Client: What is the target, and where does the binder sit?

Consultant: It is UPF0102 protein A3B32_00620 from Candidatus Uhrbacteria, possibly just one domain of it. The binder, a nanobody, sits against a helix, a strand and nearby loops. Structures and outcomes here all come from computational prediction, with nothing measured in an assay.

Client: The target sequence is: MMTIGQRGERIAARYLMQQGYRVLVRGWHGGGCEIDLIALDGDEVVFVEVKTRRNIAMGFPEQAVGTAKLRHIERGAQAWLLAHDPKTRWRVDVVSILYRDGTPHLTHFRGIGYA

The starting nanobody, numbered sequentially along its chain, is: QVQLVESGGGLVRPGGSLRLSCAASGSTFSDLTMGWYRQAPGKQRELVARIFTTGGAAYADSVKGRFTISRDNAKNAVYLQMNSLKPEDTAVYYCNAQSFFDGGRGYWGQGTQVTVSS

Backbone model:
Amino acid sequence: MMTIGQRGERIAARYLMQQGYRVLVRGWHGGGCEIDLIALDGDEVVFVEVKTRRNIAMGFPEQAVGTAKLRHIERGAQAWLLAHDPKTRWRVDVVSILYRDGTPHLTHFRGIGYA
Amino acid sequence: QVQLVESGGGLVRPGGSLRLSCAASGSTFSDLTMGWYRQAPGKQRELVARIFTTGGAAYADSVKGRFTISRDNAKNAVYLQMNSLKPEDTAVYYCNAQSFFDGGRGYWGQGTQVTVSS
Repeated sequence: MMTIGQRGERIAARYLMQQGYRVLVRGWHGGGCEIDLIALDGDEVVFVEVKTRRNIAMGFPEQAVGTAKLRHIERGAQAWLLAHDPKTRWRVDVVSILYRDGTPHLTHFRGIGYA
Repeated sequence: QVQLVESGGGLVRPGGSLRLSCAASGSTFSDLTMGWYRQAPGKQRELVARIFTTGGAAYADSVKGRFTISRDNAKNAVYLQMNSLKPEDTAVYYCNAQSFFDGGRGYWGQGTQVTVSS
């Protein structure tokens, strides 16, 4: 049985593939951290955090990832890069999925960072 | 904002050594991934070496075993020790600093010339 988060990750992966990305890994664990999706956008490695929400009152795009979570993503991503492609370019994206009446509404935020 | 100032370039004979330095200011240095790139006339800028915030380093194949990148967070500095220099190492060397989340765009110094010639 898939959780709402697992369904969101599947939706995000499908969206990214439709945009021409190649999804390399789903649910990667490394550096004591979890990365939801790792994909290629051409030659650039993209680490993707998937946020799934059921109402508007939950996070907002620019504030969807707190400082502690960003540090976890950084540690995991560096571990992945060192192990698989340490010389490549990279970025971090957020895919936000808001469910309204059972319908997912996806927003893709490219190149997020610390405020 | 991050500002980068390179130093240590110059003219050296084949087989010689140089040490490049890059002083960083304007951000918490320990949070930055640092790198050295080079560009020879008529060629594209290429990554020479990169050092992550965790201390892990990567090198272009052409410099492995000859060059060493290091960082000193207390001095907000990154270094490139270049040994066994060859004429093909002749290039302008650029320091690069990037926050992990800035996607590798980051900040660049103005460059320092390294010329390896008899």

What does p.Thr33Val do in the binder's CDR1?

Consultant: Thr33 only grazes the target's Gln78. With valine, the modelled interface improves, and this candidate becomes the parent sequence. Val33 packs against the target's Trp90, which probably prefers a methyl neighbor to a hydroxyl.

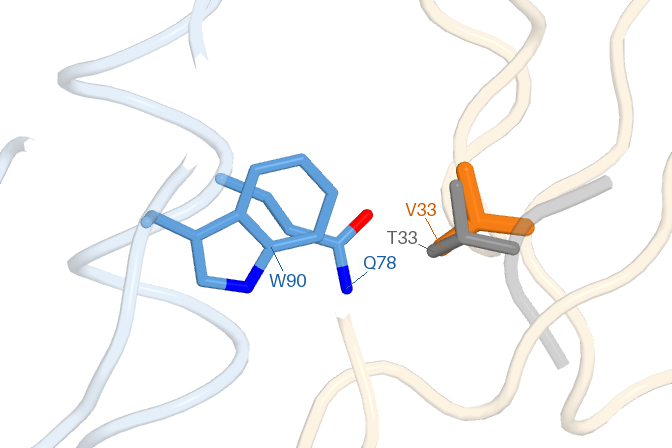
The p.Thr33Val change near Gln78 and Trp90, with the old side chain gray, the new one orange and target residues blue. Dashes in these pictures mark polar contacts in a single prediction; the text counts only contacts that most of the models share.

Client: And p.Phe52Ile, in CDR2?

Consultant: Phe52 rests on the target's Gln78, Leu81, Leu82 and Trp90. The modelled interface deteriorates sharply, leaving no reliable pose. Isoleucine is hydrophobic too, but presumably cannot cover this patch as a flat ring does.

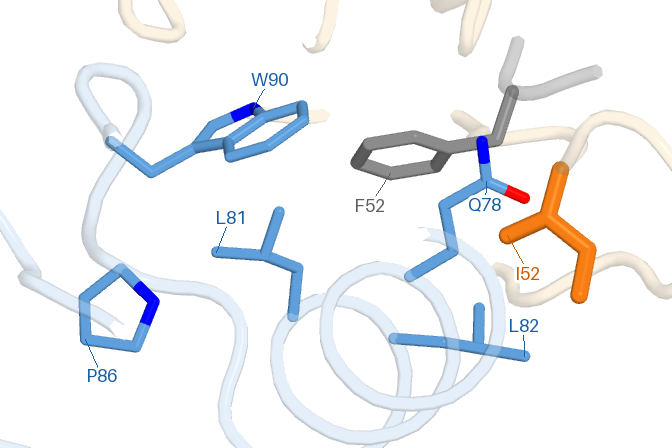
The p.Phe52Ile change with target Gln78, Leu81, Leu82, Pro86 and Trp90.

Client: What about p.Phe100Lys, in CDR3?

Consultant: Phe100 lies against the target's Glu74, Ala77, Gln78, Leu81 and Trp90, and its backbone hydrogen-bonds to Trp90. Lysine makes the modelled interface deteriorate severely, and the binder cannot be placed with confidence. Despite Glu74, the pocket is probably too nonpolar for a charge.

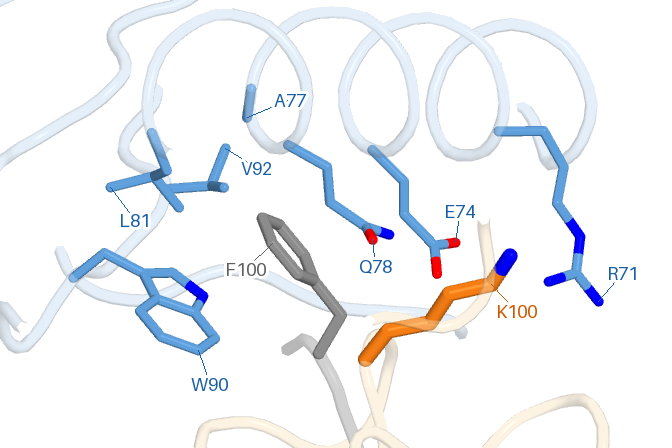
The p.Phe100Lys variant laid onto the earlier pose, with target Glu74, Ala77, Gln78, Leu81 and Trp90.

Client: And p.Phe100Val?

Consultant: This replaces the same ring, and the modelled interface deteriorates. The binder shifts: Val100 meets the target's Leu70, Glu74 and Val92, while binder residues Val33, Arg50 and Phe52 stop packing on Trp90. Valine seems too small to hold the original arrangement.

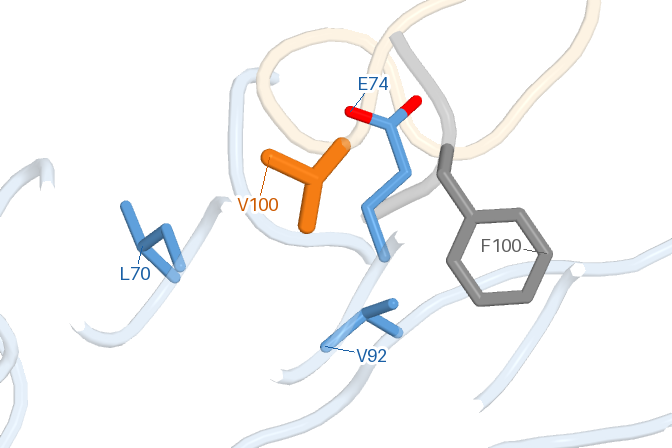
The p.Phe100Val change near target Leu70, Glu74 and Val92, with the old binder laid onto the new pose.

Client: How does p.Tyr59Ile fare?

Consultant: Tyr59, in CDR2, just brushes the target's Lys87. The modelled interface is essentially unchanged, so the parent sequence stays. Isoleucine makes equally faint contact, suggesting the ring contributes little.

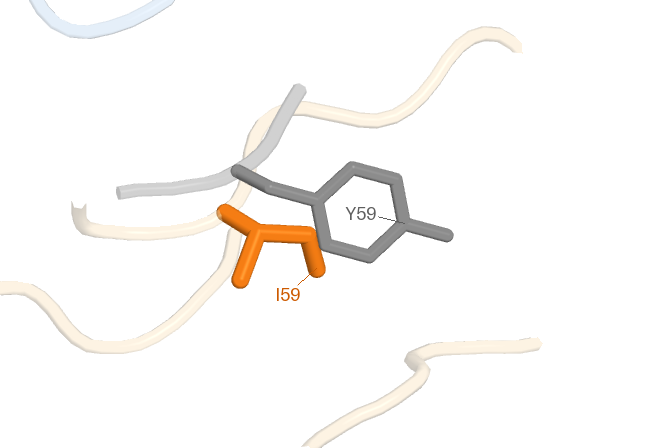
The p.Tyr59Ile change, with no target residue close enough to draw.

Client: What happens with p.Thr53Gln?

Consultant: Thr53, also in CDR2, hydrogen-bonds to the target's Gln78 through both backbone and side chain. A steep deterioration of the modelled interface follows. Gln53 bonds to the target's Glu74 and Gln78, but the backbone bond is gone. A short residue may allow a closer fit.

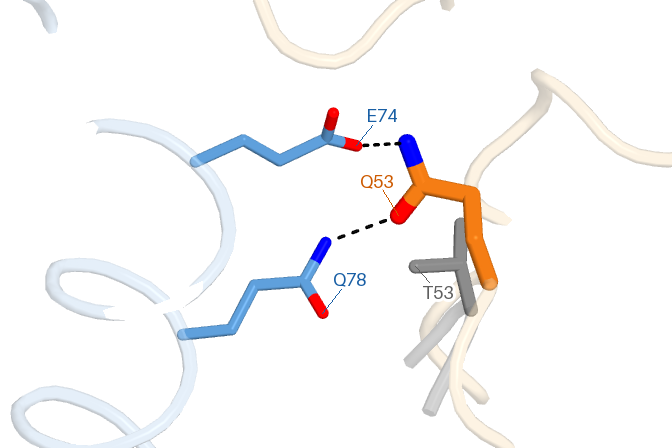
The p.Thr53Gln change with target Glu74 and Gln78.

Client: And p.Phe100Tyr?

Consultant: This adds a hydroxyl to the ring lying between the target's helix and Trp90. The modelled interface deteriorates badly, and no dependable pose emerges. Together with lysine and valine, that suggests a pocket needing both phenylalanine's size and its nonpolar tip.

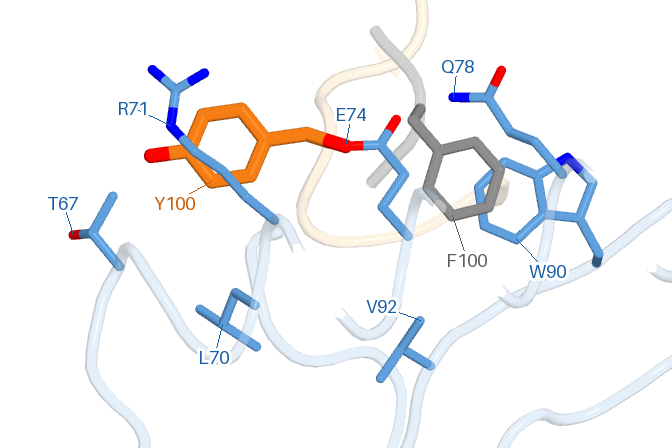
The p.Phe100Tyr change with target residues including Glu74, Gln78, Trp90 and Val92.

Client: What about p.Gly106Glu?

Consultant: Gly106, in CDR3, has no lasting contact with the target. The modelled interface improves, giving a new parent sequence. Glu106 makes no steady contact either. Elsewhere, the binder's Phe52 trades the target's Trp90 for Pro86, and its Asp31 nears the like-charged Glu74. The contacts do not explain the gain, though an effect on loop shape is possible.

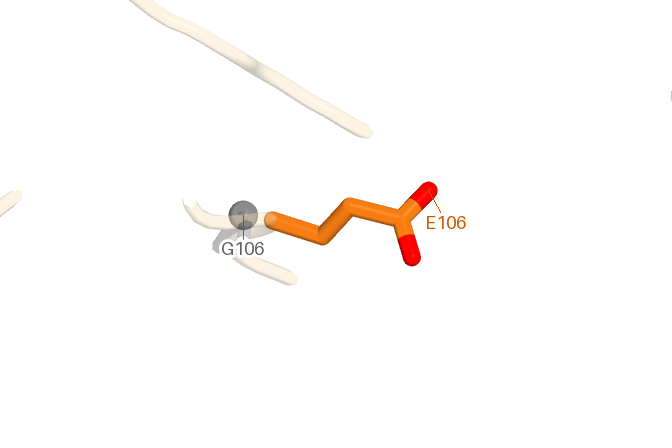
The p.Gly106Glu change, with the old binder laid onto the new pose and no target residue close enough to draw.

Client: And p.Ser99His?

Consultant: Ser99, in CDR3, skims the target's Trp90. With histidine, the modelled interface deteriorates. His99 hardly touches Trp90 either, and other contacts come and go without offering a clear cause.

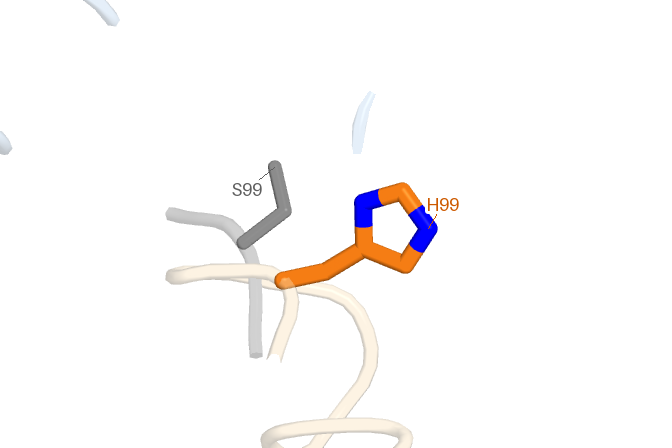
The p.Ser99His change, with no target residue near enough to show.

Client: What does p.Gly103Ser do?

Consultant: Gly103, in CDR3, forms a backbone-to-backbone hydrogen bond with the target's Val92. Here the modelled interface deteriorates greatly. Ser103 reaches the target's Gly111, Ile112 and Gly113 instead, and the binder's Gln98 loses its bonds to Trp90. The loop appears to come away from the strand.

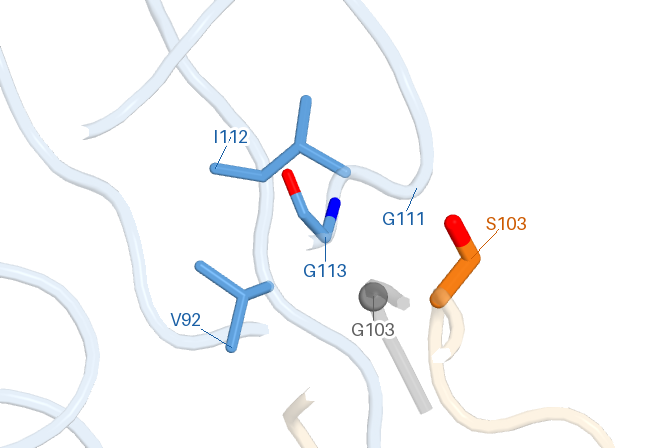
The p.Gly103Ser change with target Val92, Gly111, Ile112 and Gly113.

Client: And its neighbor, p.Gly104Leu?

Consultant: Gly104 lightly touches the target's Trp90 and Arg91. The modelled interface deteriorates with leucine, which merely grazes the target's Glu44 and Arg89. The binder's Gln98 loses its bond to the Trp90 backbone, perhaps because the loop relies on glycine's flexibility.

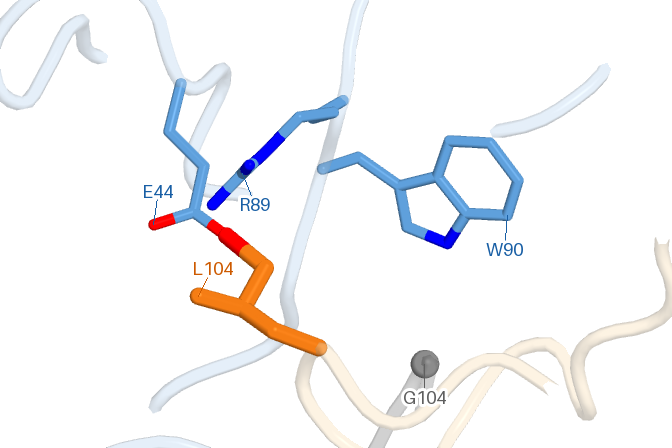
The p.Gly104Leu change near target Glu44, Arg89 and Trp90, with the old binder laid onto the new pose.

Client: How about p.Gly103Thr?

Consultant: This replaces the glycine paired with the target's Val92. The modelled interface deteriorates, though less than with serine. Thr103 packs on the target's Trp90, which apparently does not make up for again losing the Val92 bond.

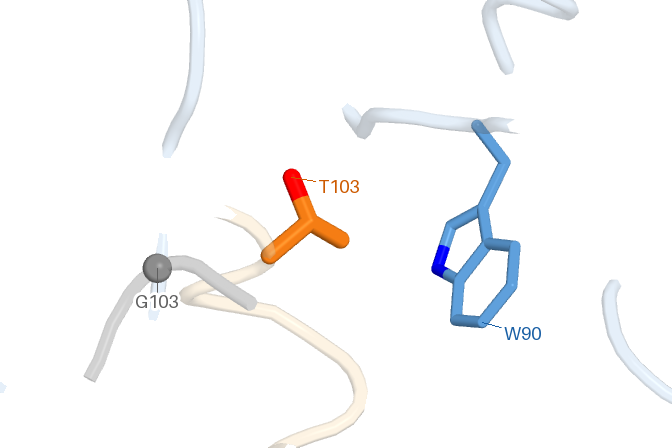
The p.Gly103Thr change beside target Trp90, with the old binder laid onto the new pose.

Client: And p.Phe101Tyr?

Consultant: Phe101, in CDR3, leans on the target's Leu70 and Arg71 and shares a backbone bond with Tyr114. The modelled interface holds about level, and the parent sequence is kept. Tyr101 retains Leu70 and swaps the other contacts for a hydrogen bond to the target's Glu74, seemingly an even exchange.

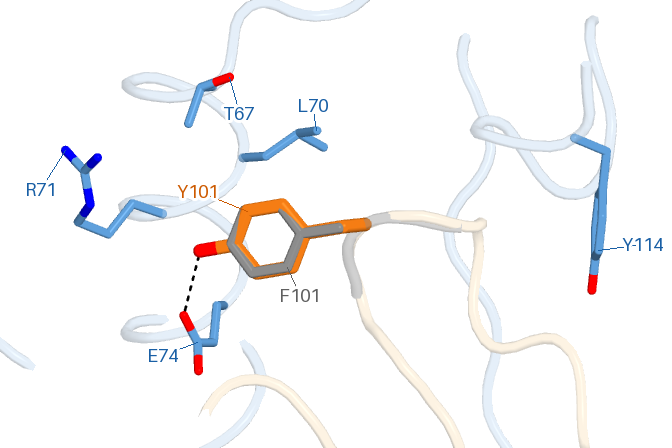
The p.Phe101Tyr change with target Thr67, Leu70, Arg71, Glu74 and Tyr114.

Client: What about p.Gly104Pro?

Consultant: Proline replaces the glycine that brushes the target's Trp90 and Arg91, and the modelled interface deteriorates heavily. Pro104 finds no steady contact, and the binder's Gln98 loses a bond to Trp90. Proline restricts the backbone more than leucine does, fitting the idea that this position needs freedom.

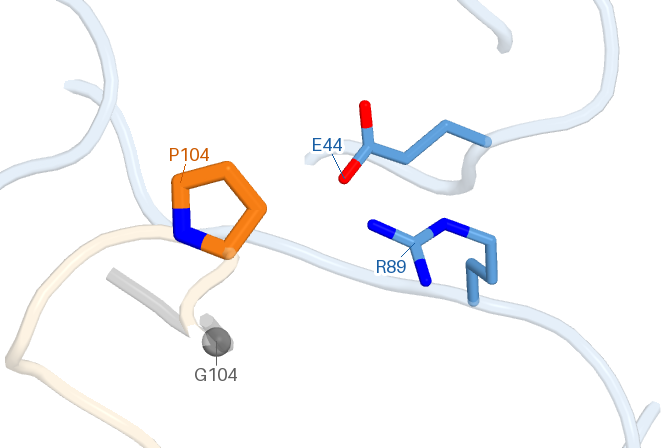
The p.Gly104Pro change near target Glu44 and Arg89, with the old binder laid onto the new pose.

Client: And p.Val33Thr?

Consultant: Val33 packs on the target's Trp90, and this restores the starting residue. The modelled interface deteriorates sharply. Thr33 only skims Trp90 and Gln78. Since the two side chains are similar in shape, polarity is the likely cause.

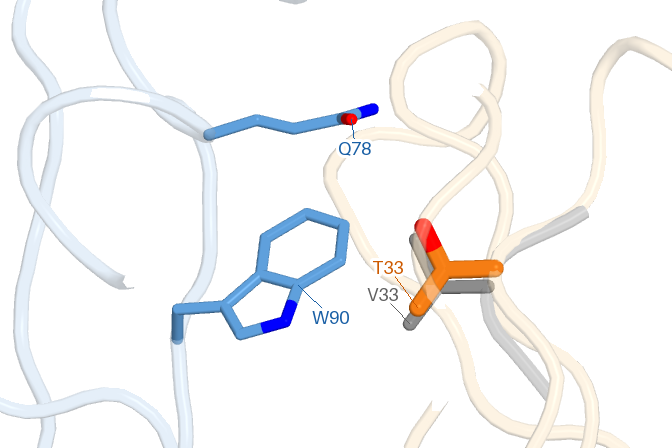
The p.Val33Thr change with target Gln78 and Trp90.

Client: What does p.Asp102Leu do?

Consultant: Asp102, in CDR3, lies loosely along the target from Gly111 to Tyr114. Leucine brings a major deterioration of the modelled interface. It makes no lasting contact, and the binder loses both Gly103's bond to Val92 and one from Gln98 to Trp90. Aspartate may help shape the loop.

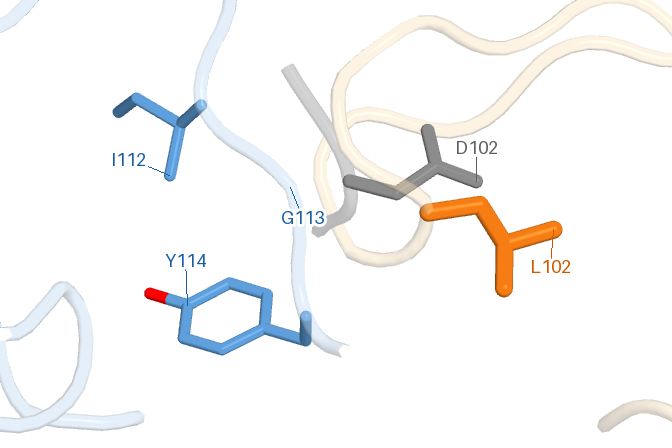
The p.Asp102Leu change with target Ile112, Gly113 and Tyr114.

Client: And p.Gly103Tyr?

Consultant: The glycine's contact is still its backbone bond to the target's Val92. The modelled interface improves, and this candidate becomes the parent sequence. Tyr103 keeps that bond, packs against the target's Val65, Leu70, Val92, Gly111 and Tyr114, and hydrogen-bonds to the Val65 backbone. Its ring probably fills a hydrophobic hollow that serine and threonine are too short to exploit.

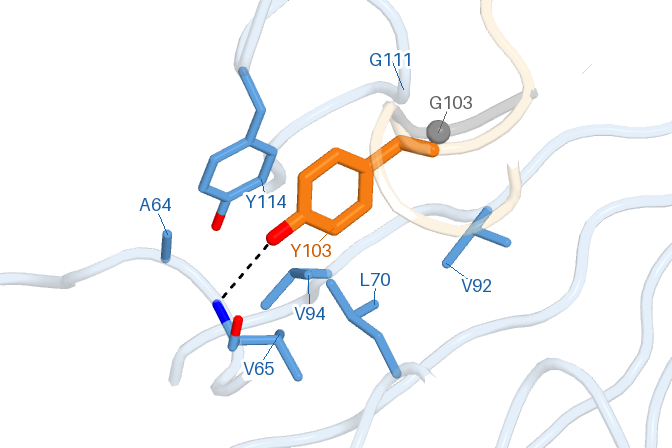
The p.Gly103Tyr change with target residues including Val65, Leu70, Val92, Gly111 and Tyr114.

Client: Which design is best overall?

Consultant: It is p.Thr33Val + p.Gly103Tyr + p.Gly106Glu, whose modelled interface is confidently predicted and greatly improved over the start. Its sequence is: QVQLVESGGGLVRPGGSLRLSCAASGSTFSDLVMGWYRQAPGKQRELVARIFTTGGAAYADSVKGRFTISRDNAKNAVYLQMNSLKPEDTAVYYCNAQSFFDYGREYWGQGTQVTVSS

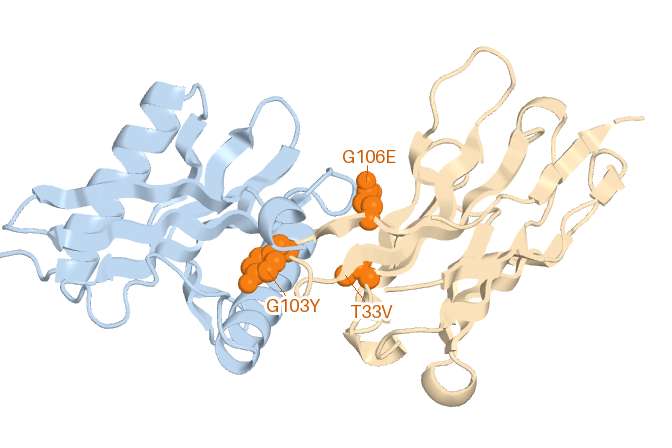
The final complex, with the target pale blue, the binder pale orange and side chains differing from the start as orange spheres.

Client: So what does this target want from a binder?

Consultant: The predictions favor aromatic rings on its hydrophobic patches: Phe52 on the target's Leu81 and Leu82, Phe100 between the helix and Trp90, and Tyr103 by Val65 and Val92. Binder position 101 accepts phenylalanine or tyrosine against Leu70. They also favor nonpolar Val33 against Trp90, short Thr53 bonding to Gln78, and a CDR3 that keeps its hydrogen bonds to Trp90 and Val92. In that loop, Ser99, Asp102, Gly104 and Glu106 are preferred despite little direct contact.

They argue against replacing the binder's rings at 52 and 100 with smaller aliphatic residues, adding polarity at 33 or 100, lengthening 53, putting small polar residues at 103, or stiffening the loop at 104.